Side-chain recognition between a nanobody and a DUF493 protein

Target, a DUF493 domain-containing protein from Ignavibacteria: MILGENEKRPQIEYPCEWSYRIIGDDIKKMVEAVEDAVKDLQYDLQASNISDKGNYFSISLKVFVENEVIRDIIYEKIKSHKNVKMVF

Starting nanobody: QVQLVESGGGLVQAGGSLRLSCAASGYISSIKIIGWFRQAPGKEREGVAAMVESLGMTLYADSVKGRFTISRDKGKNTVYLQMDSLKPEDTATYYCAASDGYGWGEEFLQWGQGTQVTVSS

Predicted structure:
């Protein structure tokens, strides 16, 4: 019996624009974390939302990434910051 | 220490508009974030809009995006909330609040007295 590889991943063509949503509790530190992660890249950073209780901020990042490795490095750099609670 | 005074609340029909004002005085150089919260009867207080002046950023709750606009009059230390396309769900007491930091910890927030907004059907 052959257990098939029946799952396909969509192929992403690089370079491309990739989007992140960053949630955290200190808007200045969150912006600094993003700018440090993407400082040499073409990006757009927009304020997005206040959480229901106002305890968290959400910001949206769009960035052109050369490949999946760079995309994942950006994710990990932003996520590692203490004032960043979630990255999508 | 800052003082925040809201004005501009009132009764309006659904679909109407109001403009709230928040006049800030005192040690206003300490303000990092200034924003609007609201509280409807029987509900928890919720964030509506905020302005982070040093970063040039404005932020909104999803429920008001596209209908409400926060702005300021640079020369008068006044922050505005323009509320358009008002719905009965927007009925609440609206509070101006300021933080001397870049987060919303309770201990750092200064609050105004609130102004009532009532939207009738």
């Amino acid at each position: 019996m052959i257990l098939g590889e029946n799952e396909k991943r969509p192929q992403i063509e690089y370079p491309c624009e990739w989007s992140y949503r960053i949630i955290g509790d200190d808007i200045k530190k969150m912006v600094e974390a993003v700018e440090d992660a993407v400082k040499d890249l073409q990006y757009d950073l927009q304020a997005s939302n206040i959480s229901d209780k106002g305890n968290y901020f959400s910001i949206s990042l769009k960035v052109f990434v050369e490949n999946e490795v760079i995309r994942d490095i950006i994710y990990e750099k932003i996520k590692s910051h203490k004032n960043v609670k979630m990255v999508f | 220490q800052v003082q925040l005074v809201e004005s501009g609340g009132g009764l309006v029909q659904a679909g109407g508009s109001l403009r709230l004002s928040c006049a800030a005085s005192g040690y206003i150089s300490s303000i990092k974030i200034i924003g609007w919260f609201r509280q409807a009867p029987g509900k928890e207080r919720e964030g509506v809009a905020a302005m982070v002046e040093s970063l040039g950023m404005t932020l909104y709750a999803d429920s008001v995006k596209g209908r409400f606009t926060i702005s300021r009059d640079k020369g008068k230390n006044t922050v505005y909330l323009q509320m358009d396309s008002l719905k009965p769900e927007d009925t609440a007491t609206y509070y101006c609040a300021a933080s001397d930091g870049y987060g919303w910890g309770e201990e750092f927030l200064q609050w105004g007295q609130g102004t009532q907004v009532t939207v009738s059907s």

Residues are numbered sequentially along each chain, without an antibody numbering scheme. The site comprised the target's helical residues Ile27, Lys28 and Val31, strand segments Ala47–Ile50 and Phe57–Ile59, and loop segments Asp25–Asp26 and Ser51–Asn55. The nanobody met it with its CDR loops and framework. All structures and binding effects were predicted, not measured, and may be mistaken.

1. T58F/Y102R changed CDR2 Thr58, which grazed target Ala47, and CDR3 Tyr102, which lay against target Ile27 and Lys28 and shared a backbone hydrogen bond with Ile27. The variant was predicted to be strongly deleterious relative to the start. No reliable pose emerged; arginine may have been repelled by target Lys28.

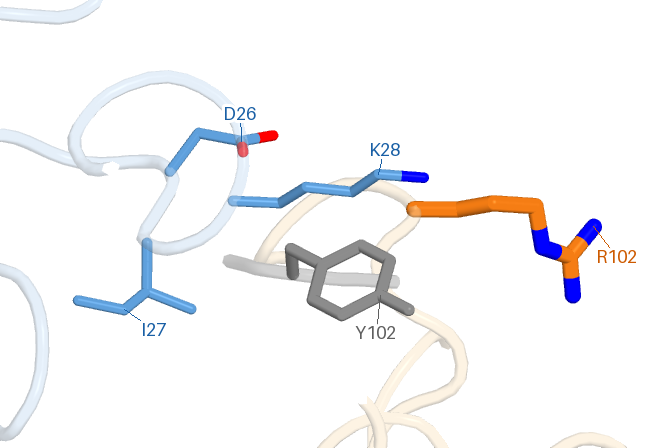
Y102R overlaid on the earlier pose, with the old side chain gray, the new one orange, and target Asp26, Ile27 and Lys28 blue. In every panel, a dashed line is a polar contact in that particular model; only those that persist from model to model count as bonds in the text.

2. I33N/L55I altered CDR1 Ile33, which touched target Phe57, and CDR2 Leu55, which touched target Ile27. A large destabilization of the complex was predicted, with no dependable pose. A polar amide beside an aromatic ring, or altered branching at position 55, could have spoiled the hydrophobic fit.

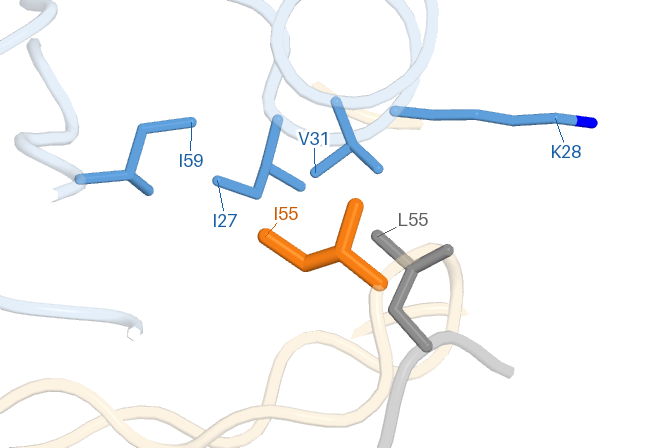
L55I overlaid on the earlier pose near target Ile27, Lys28 and Val31.

3. T58P/Y102H replaced Thr58, at the edge of target Ala47, and Tyr102, against target Ile27 and Lys28. The pair was predicted to be highly deleterious and could not be placed reliably. Proline removes a backbone hydrogen-bond donor and histidine offers less nonpolar surface than tyrosine; either might have mattered.

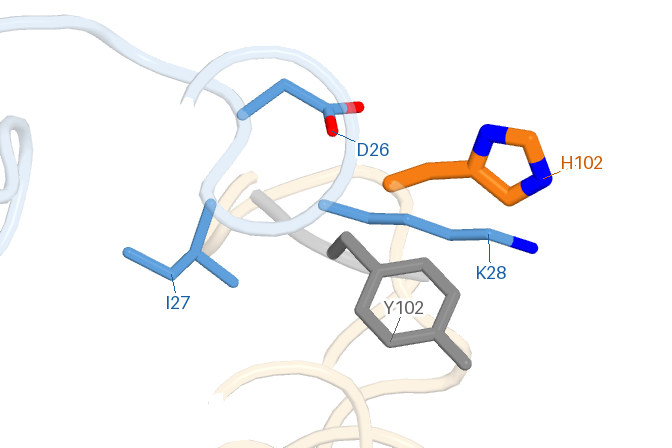
Y102H on the earlier pose beside target Asp26, Ile27 and Lys28.

4. L55F/T58N/L59T changed Leu55, Thr58 and Leu59 in CDR2, which respectively contacted target Ile27, brushed target Ala47, and spanned target Ala47, Asn49, Ile50 and Phe57. The variant was predicted to destabilize the complex severely. Its pose was uncertain, but a small, polar threonine would plausibly have left Leu59's patch underfilled.

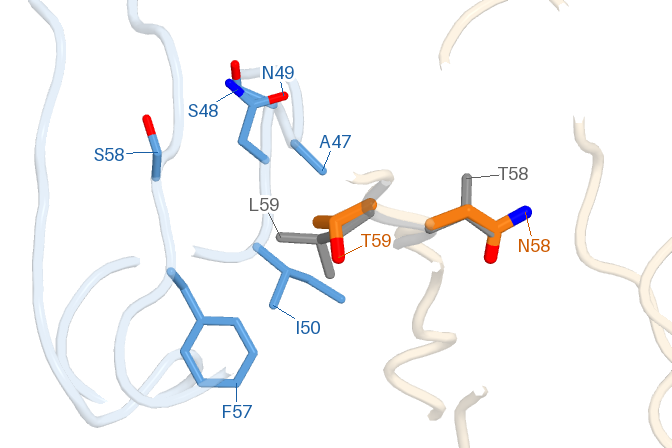
L59T/T58N on the earlier pose along target Ala47–Ile50 and Phe57.

5. G103T/W104F altered CDR3, where Gly103 skimmed target Asp25 and Phe57 and Trp104 rested against target Gly54 and Phe57. The variant was predicted to be strongly beneficial and became the running best. Thr103 now met target Asp26, while the smaller ring of Phe104 still engaged target Phe57. Added contact and a less flexible loop may both have helped.

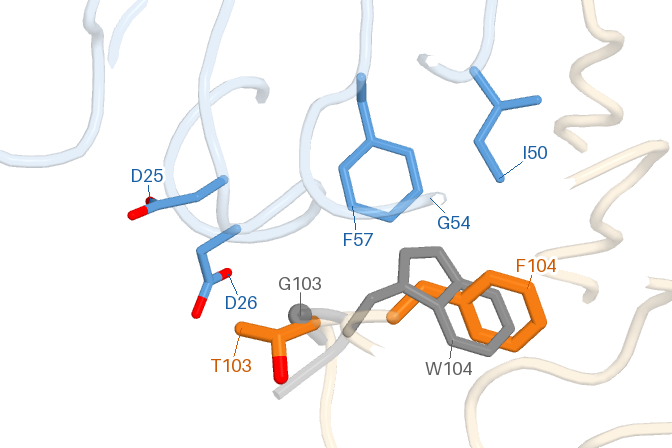
W104F/G103T with target Asp25, Asp26, Gly54 and Phe57.

6. V52I/Y102W enlarged CDR2 Val52, beside target Ile27, and Tyr102, beside target Ile27 and Lys28. The predicted effect was neutral, so the running best stood. Both new residues preserved those contacts, including the backbone hydrogen bond, although binder Ile33 lost touch with target Phe57. Another large aromatic ring apparently could serve at position 102.

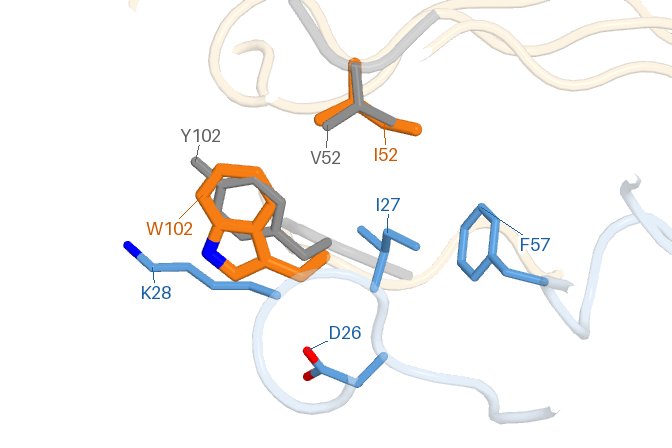
Y102W/V52I with target Ile27, Lys28 and Phe57.

7. Y102L/F104L substituted leucine for the rings lying against target Ile27 and Lys28 and against target Phe57, respectively. This was predicted to be strongly deleterious, and no credible pose resulted. Hydrophobicity alone seemed insufficient, with a broad, flat face probably needed at one or both positions.

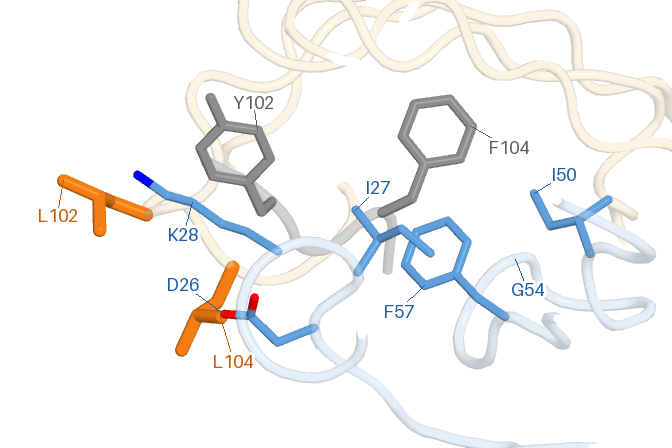
Y102L/F104L on the earlier pose near target Ile27, Lys28 and Phe57.

8. L55A/T58F shortened Leu55, a partner of target Ile27, and enlarged Thr58, marginally in contact with target Ala47. The complex was predicted to be greatly destabilized and lacked a settled pose. Alanine may have left Ile27 exposed, though Phe58 had also appeared in unfavorable variant 1.

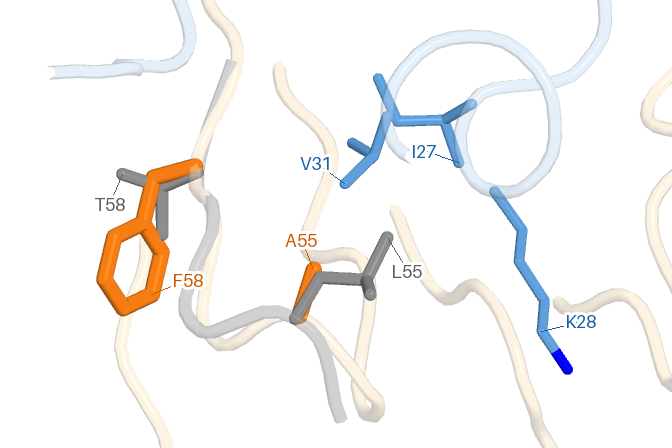
L55A/T58F on the earlier pose near target Ile27, Lys28 and Val31.

9. T103G/E106P reverted Thr103, which met target Asp26, and replaced CDR3 Glu106, which grazed target Lys53 and Asn55. The prediction was strongly deleterious. Gly103 only skimmed target Asp25 and Phe57, and Pro106 made no lasting contact, although binder Leu55 gained target Lys28. This was consistent with a useful role for Thr103, but proline could also have distorted the loop.

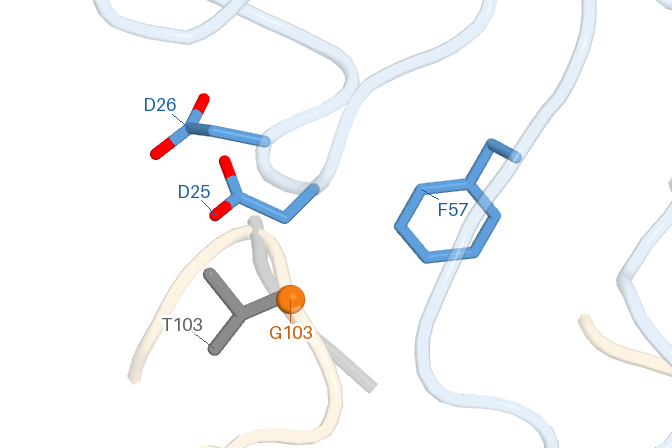
T103G with target Asp25, Asp26 and Phe57.

10. Y102K/G105H replaced Tyr102, against target Ile27 and Lys28, and CDR3 Gly105, lightly touching target Gly54 and Asn55. Together the edits were predicted to destabilize the complex greatly, leaving its geometry unresolved. Lysine would have put positive charge near target Lys28, and histidine may have crowded the target loop.

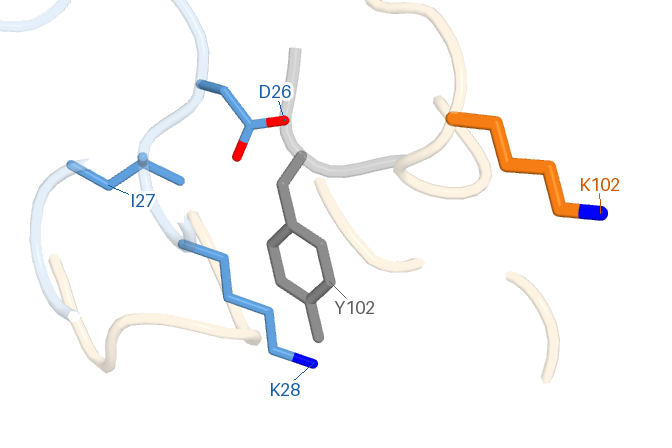
Y102K on the earlier pose beside target Asp26, Ile27 and Lys28.

11. L55I/L59I/Y102V introduced β-branched residues at Leu55 and Tyr102, both adjoining target Ile27, and at Leu59, over target Ala47, Asn49, Ile50 and Phe57. The variant was predicted to be highly deleterious. No trustworthy pose was obtained; since all the substitutes were nonpolar, shape or reach was the likelier problem.

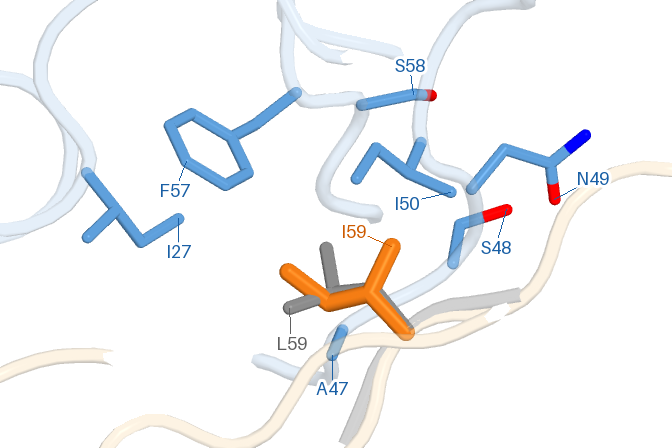
L59I on the earlier pose along target Ala47–Ile50 and Phe57.

12. M57F/T103N/G105P changed CDR2 Met57, nestled among target Ile27, Val31, Leu45, Ala47 and Ile59, together with Thr103 by target Asp26 and Gly105 near target Gly54 and Asn55. Severe destabilization was predicted, without a reliable pose. The cause could not be isolated, although proline in place of glycine would have sharply restricted CDR3.

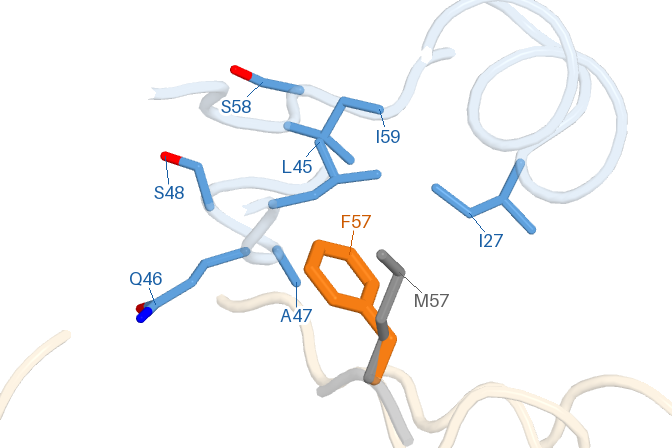
M57F on the earlier pose near target Ile27, Leu45, Ala47 and Ile59.

13. M57F/T58L replaced Met57 in that same hydrophobic patch and Thr58 at the margin of target Ala47. The variant was predicted to stabilize the complex and became the running best. Binder Phe57 contacted target Ile27, Val31 and Ala47, while Leu58 still only grazed Ala47. The contacts did not explain the gain, though a rigid ring may lose less freedom on binding than methionine. In hindsight, the CDR3 edits probably accounted for variant 12.

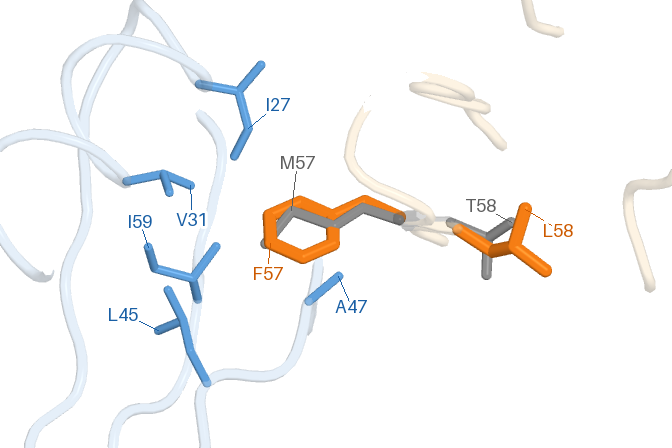
M57F/T58L with target Ile27, Val31 and Ala47.

14. L55I/F57Y altered Leu55, next to target Ile27, and added a hydroxyl to binder Phe57, which covered target Ile27, Val31 and Ala47. The edits were predicted to be strongly deleterious and gave no dependable pose. Burying a hydroxyl may have been costly, but L55I had also accompanied earlier losses.

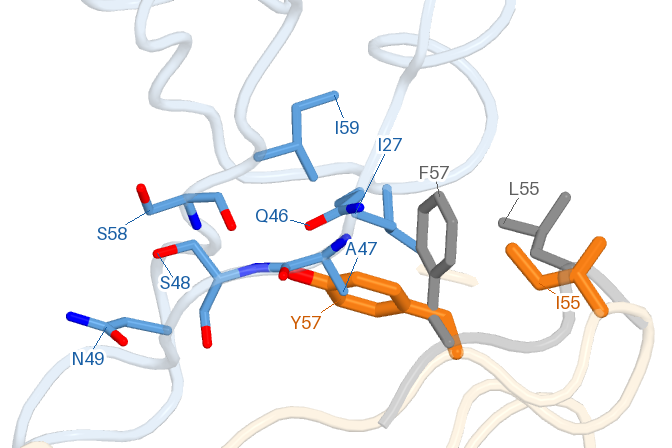
F57Y/L55I on the earlier pose near target Ile27, Ala47 and Ile59.

15. L55I/F57S/Y102N changed Leu55, Phe57 and Tyr102, binder residues that all touched target Ile27. The complex was predicted to be far less stable, and its pose was undetermined. Exchanging rings for small polar groups probably removed much of the nonpolar cover over the target helix.

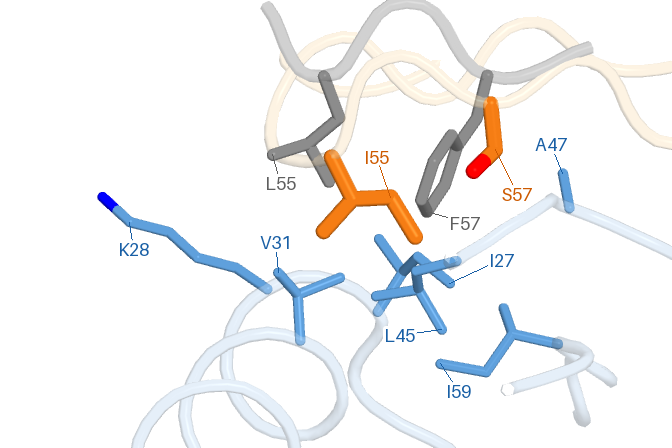
F57S/L55I on the earlier pose near target Ile27, Val31 and Ala47.

16. F57M/T103I restored methionine at binder position 57, facing target Ile27, Val31 and Ala47, and replaced Thr103 beside target Asp26. A strongly deleterious effect was predicted, with no convincing pose. Because Met57 had been accommodated before, suspicion fell on the bulkier, wholly nonpolar Ile103 next to an aspartate.

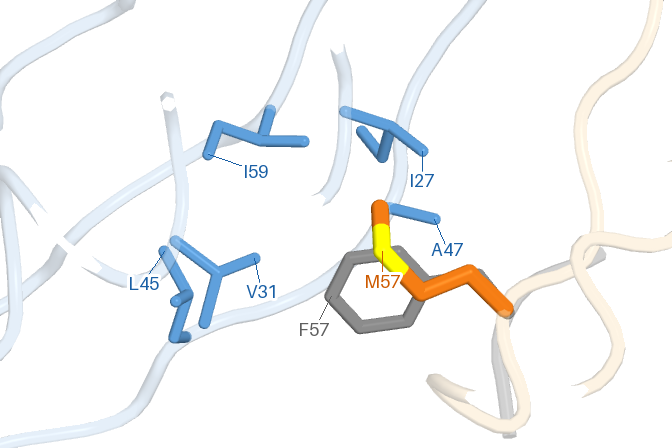
F57M on the earlier pose near target Ile27, Val31 and Ala47.

17. E53P/G105S/E106Q replaced CDR2 Glu53, which had no persistent target contact, Gly105, which skimmed target Gly54 and Asn55, and Glu106, which grazed target Lys53. The variant was predicted to be beneficial and became the running best. Pro53 stayed clear of the target, Ser105 brushed target Asn55, and Gln106 formed a hydrogen bond to the backbone of target Lys53. Unlike a carboxylate, an amide can donate to a backbone carbonyl, which may have contributed, as may loop stiffening by proline.

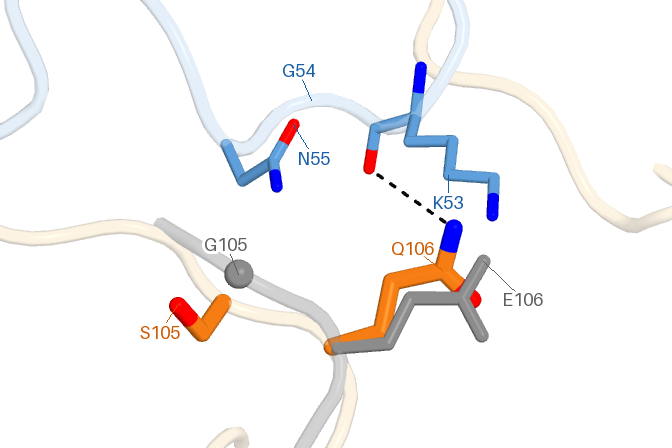
G105S/E106Q with target Lys53, Gly54 and Asn55.

18. S29D/L55Y changed CDR1 Ser29, which made no steady contact, and Leu55, against target Ile27. The pair was predicted to be neutral and was not carried forward. Asp29 remained off the interface, while Tyr55 contacted target Lys28 and Val31 instead of Ile27, apparently an even trade. Position 55 could thus accept a ring, suggesting that the other edits weighed more in variant 4.

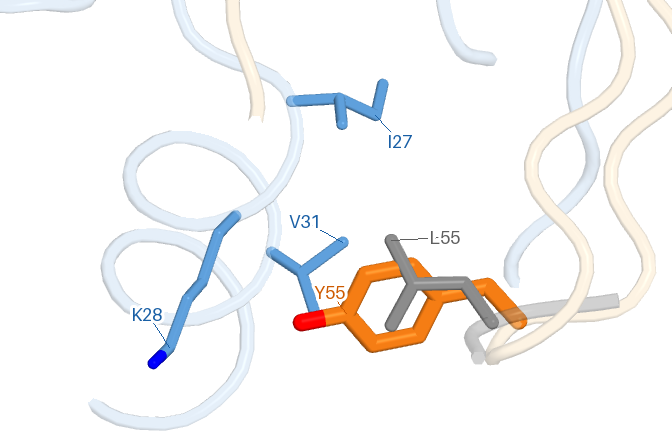
L55Y with target Ile27, Lys28 and Val31.

The best design overall was variant 17, which carried E53P/M57F/T58L/G103T/W104F/G105S/E106Q. It had a confidently modelled interface and was predicted to be far more favorable than the start.

Final nanobody: QVQLVESGGGLVQAGGSLRLSCAASGYISSIKIIGWFRQAPGKEREGVAAMVPSLGFLLYADSVKGRFTISRDKGKNTVYLQMDSLKPEDTATYYCAASDGYTFSQEFLQWGQGTQVTVSS

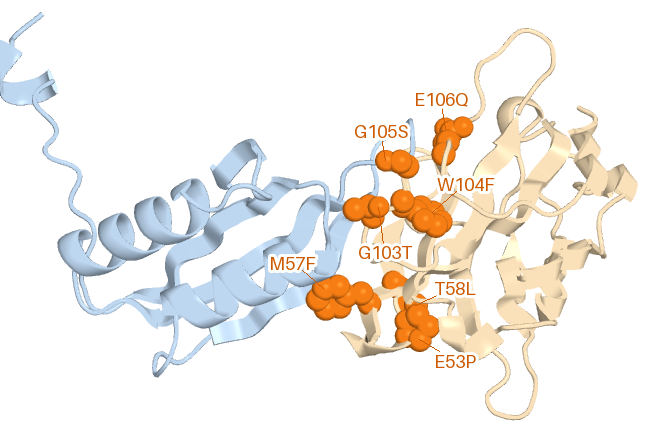
The final complex, with the target pale blue, the binder pale orange, and side chains differing from the start as orange spheres.

The predictions favored nonpolar cover for target Ile27 from binder Val52, Leu55 and Phe57, the last also reaching target Val31 and Ala47, plus a large aromatic, tyrosine or tryptophan, at binder position 102. Target Phe57 was best served by binder Ile33, Leu59 and Phe104, with Leu59 also spanning the neighboring target strand. At the rim, the preferred design had small polar residues at binder positions 103 and 105, and an amide at 106 for the backbone of target Lys53.

The unedited framework supplied backbone hydrogen bonds from binder Gly47 and Tyr60 to target Asp52 and Ile50, respectively, while binder Asp62 and Lys65 bonded to target Asn49. Binder Glu46 remained near the like charge of target Asp52, a possible liability left untested.

The predictions disfavored variants with small or cationic residues at binder position 102, polar residues at 33, 57 or 59, isoleucine or alanine at 55, replacements for Thr103, or proline at 58, 105 or 106. Because every variant combined edits, these single-position preferences remained inferences.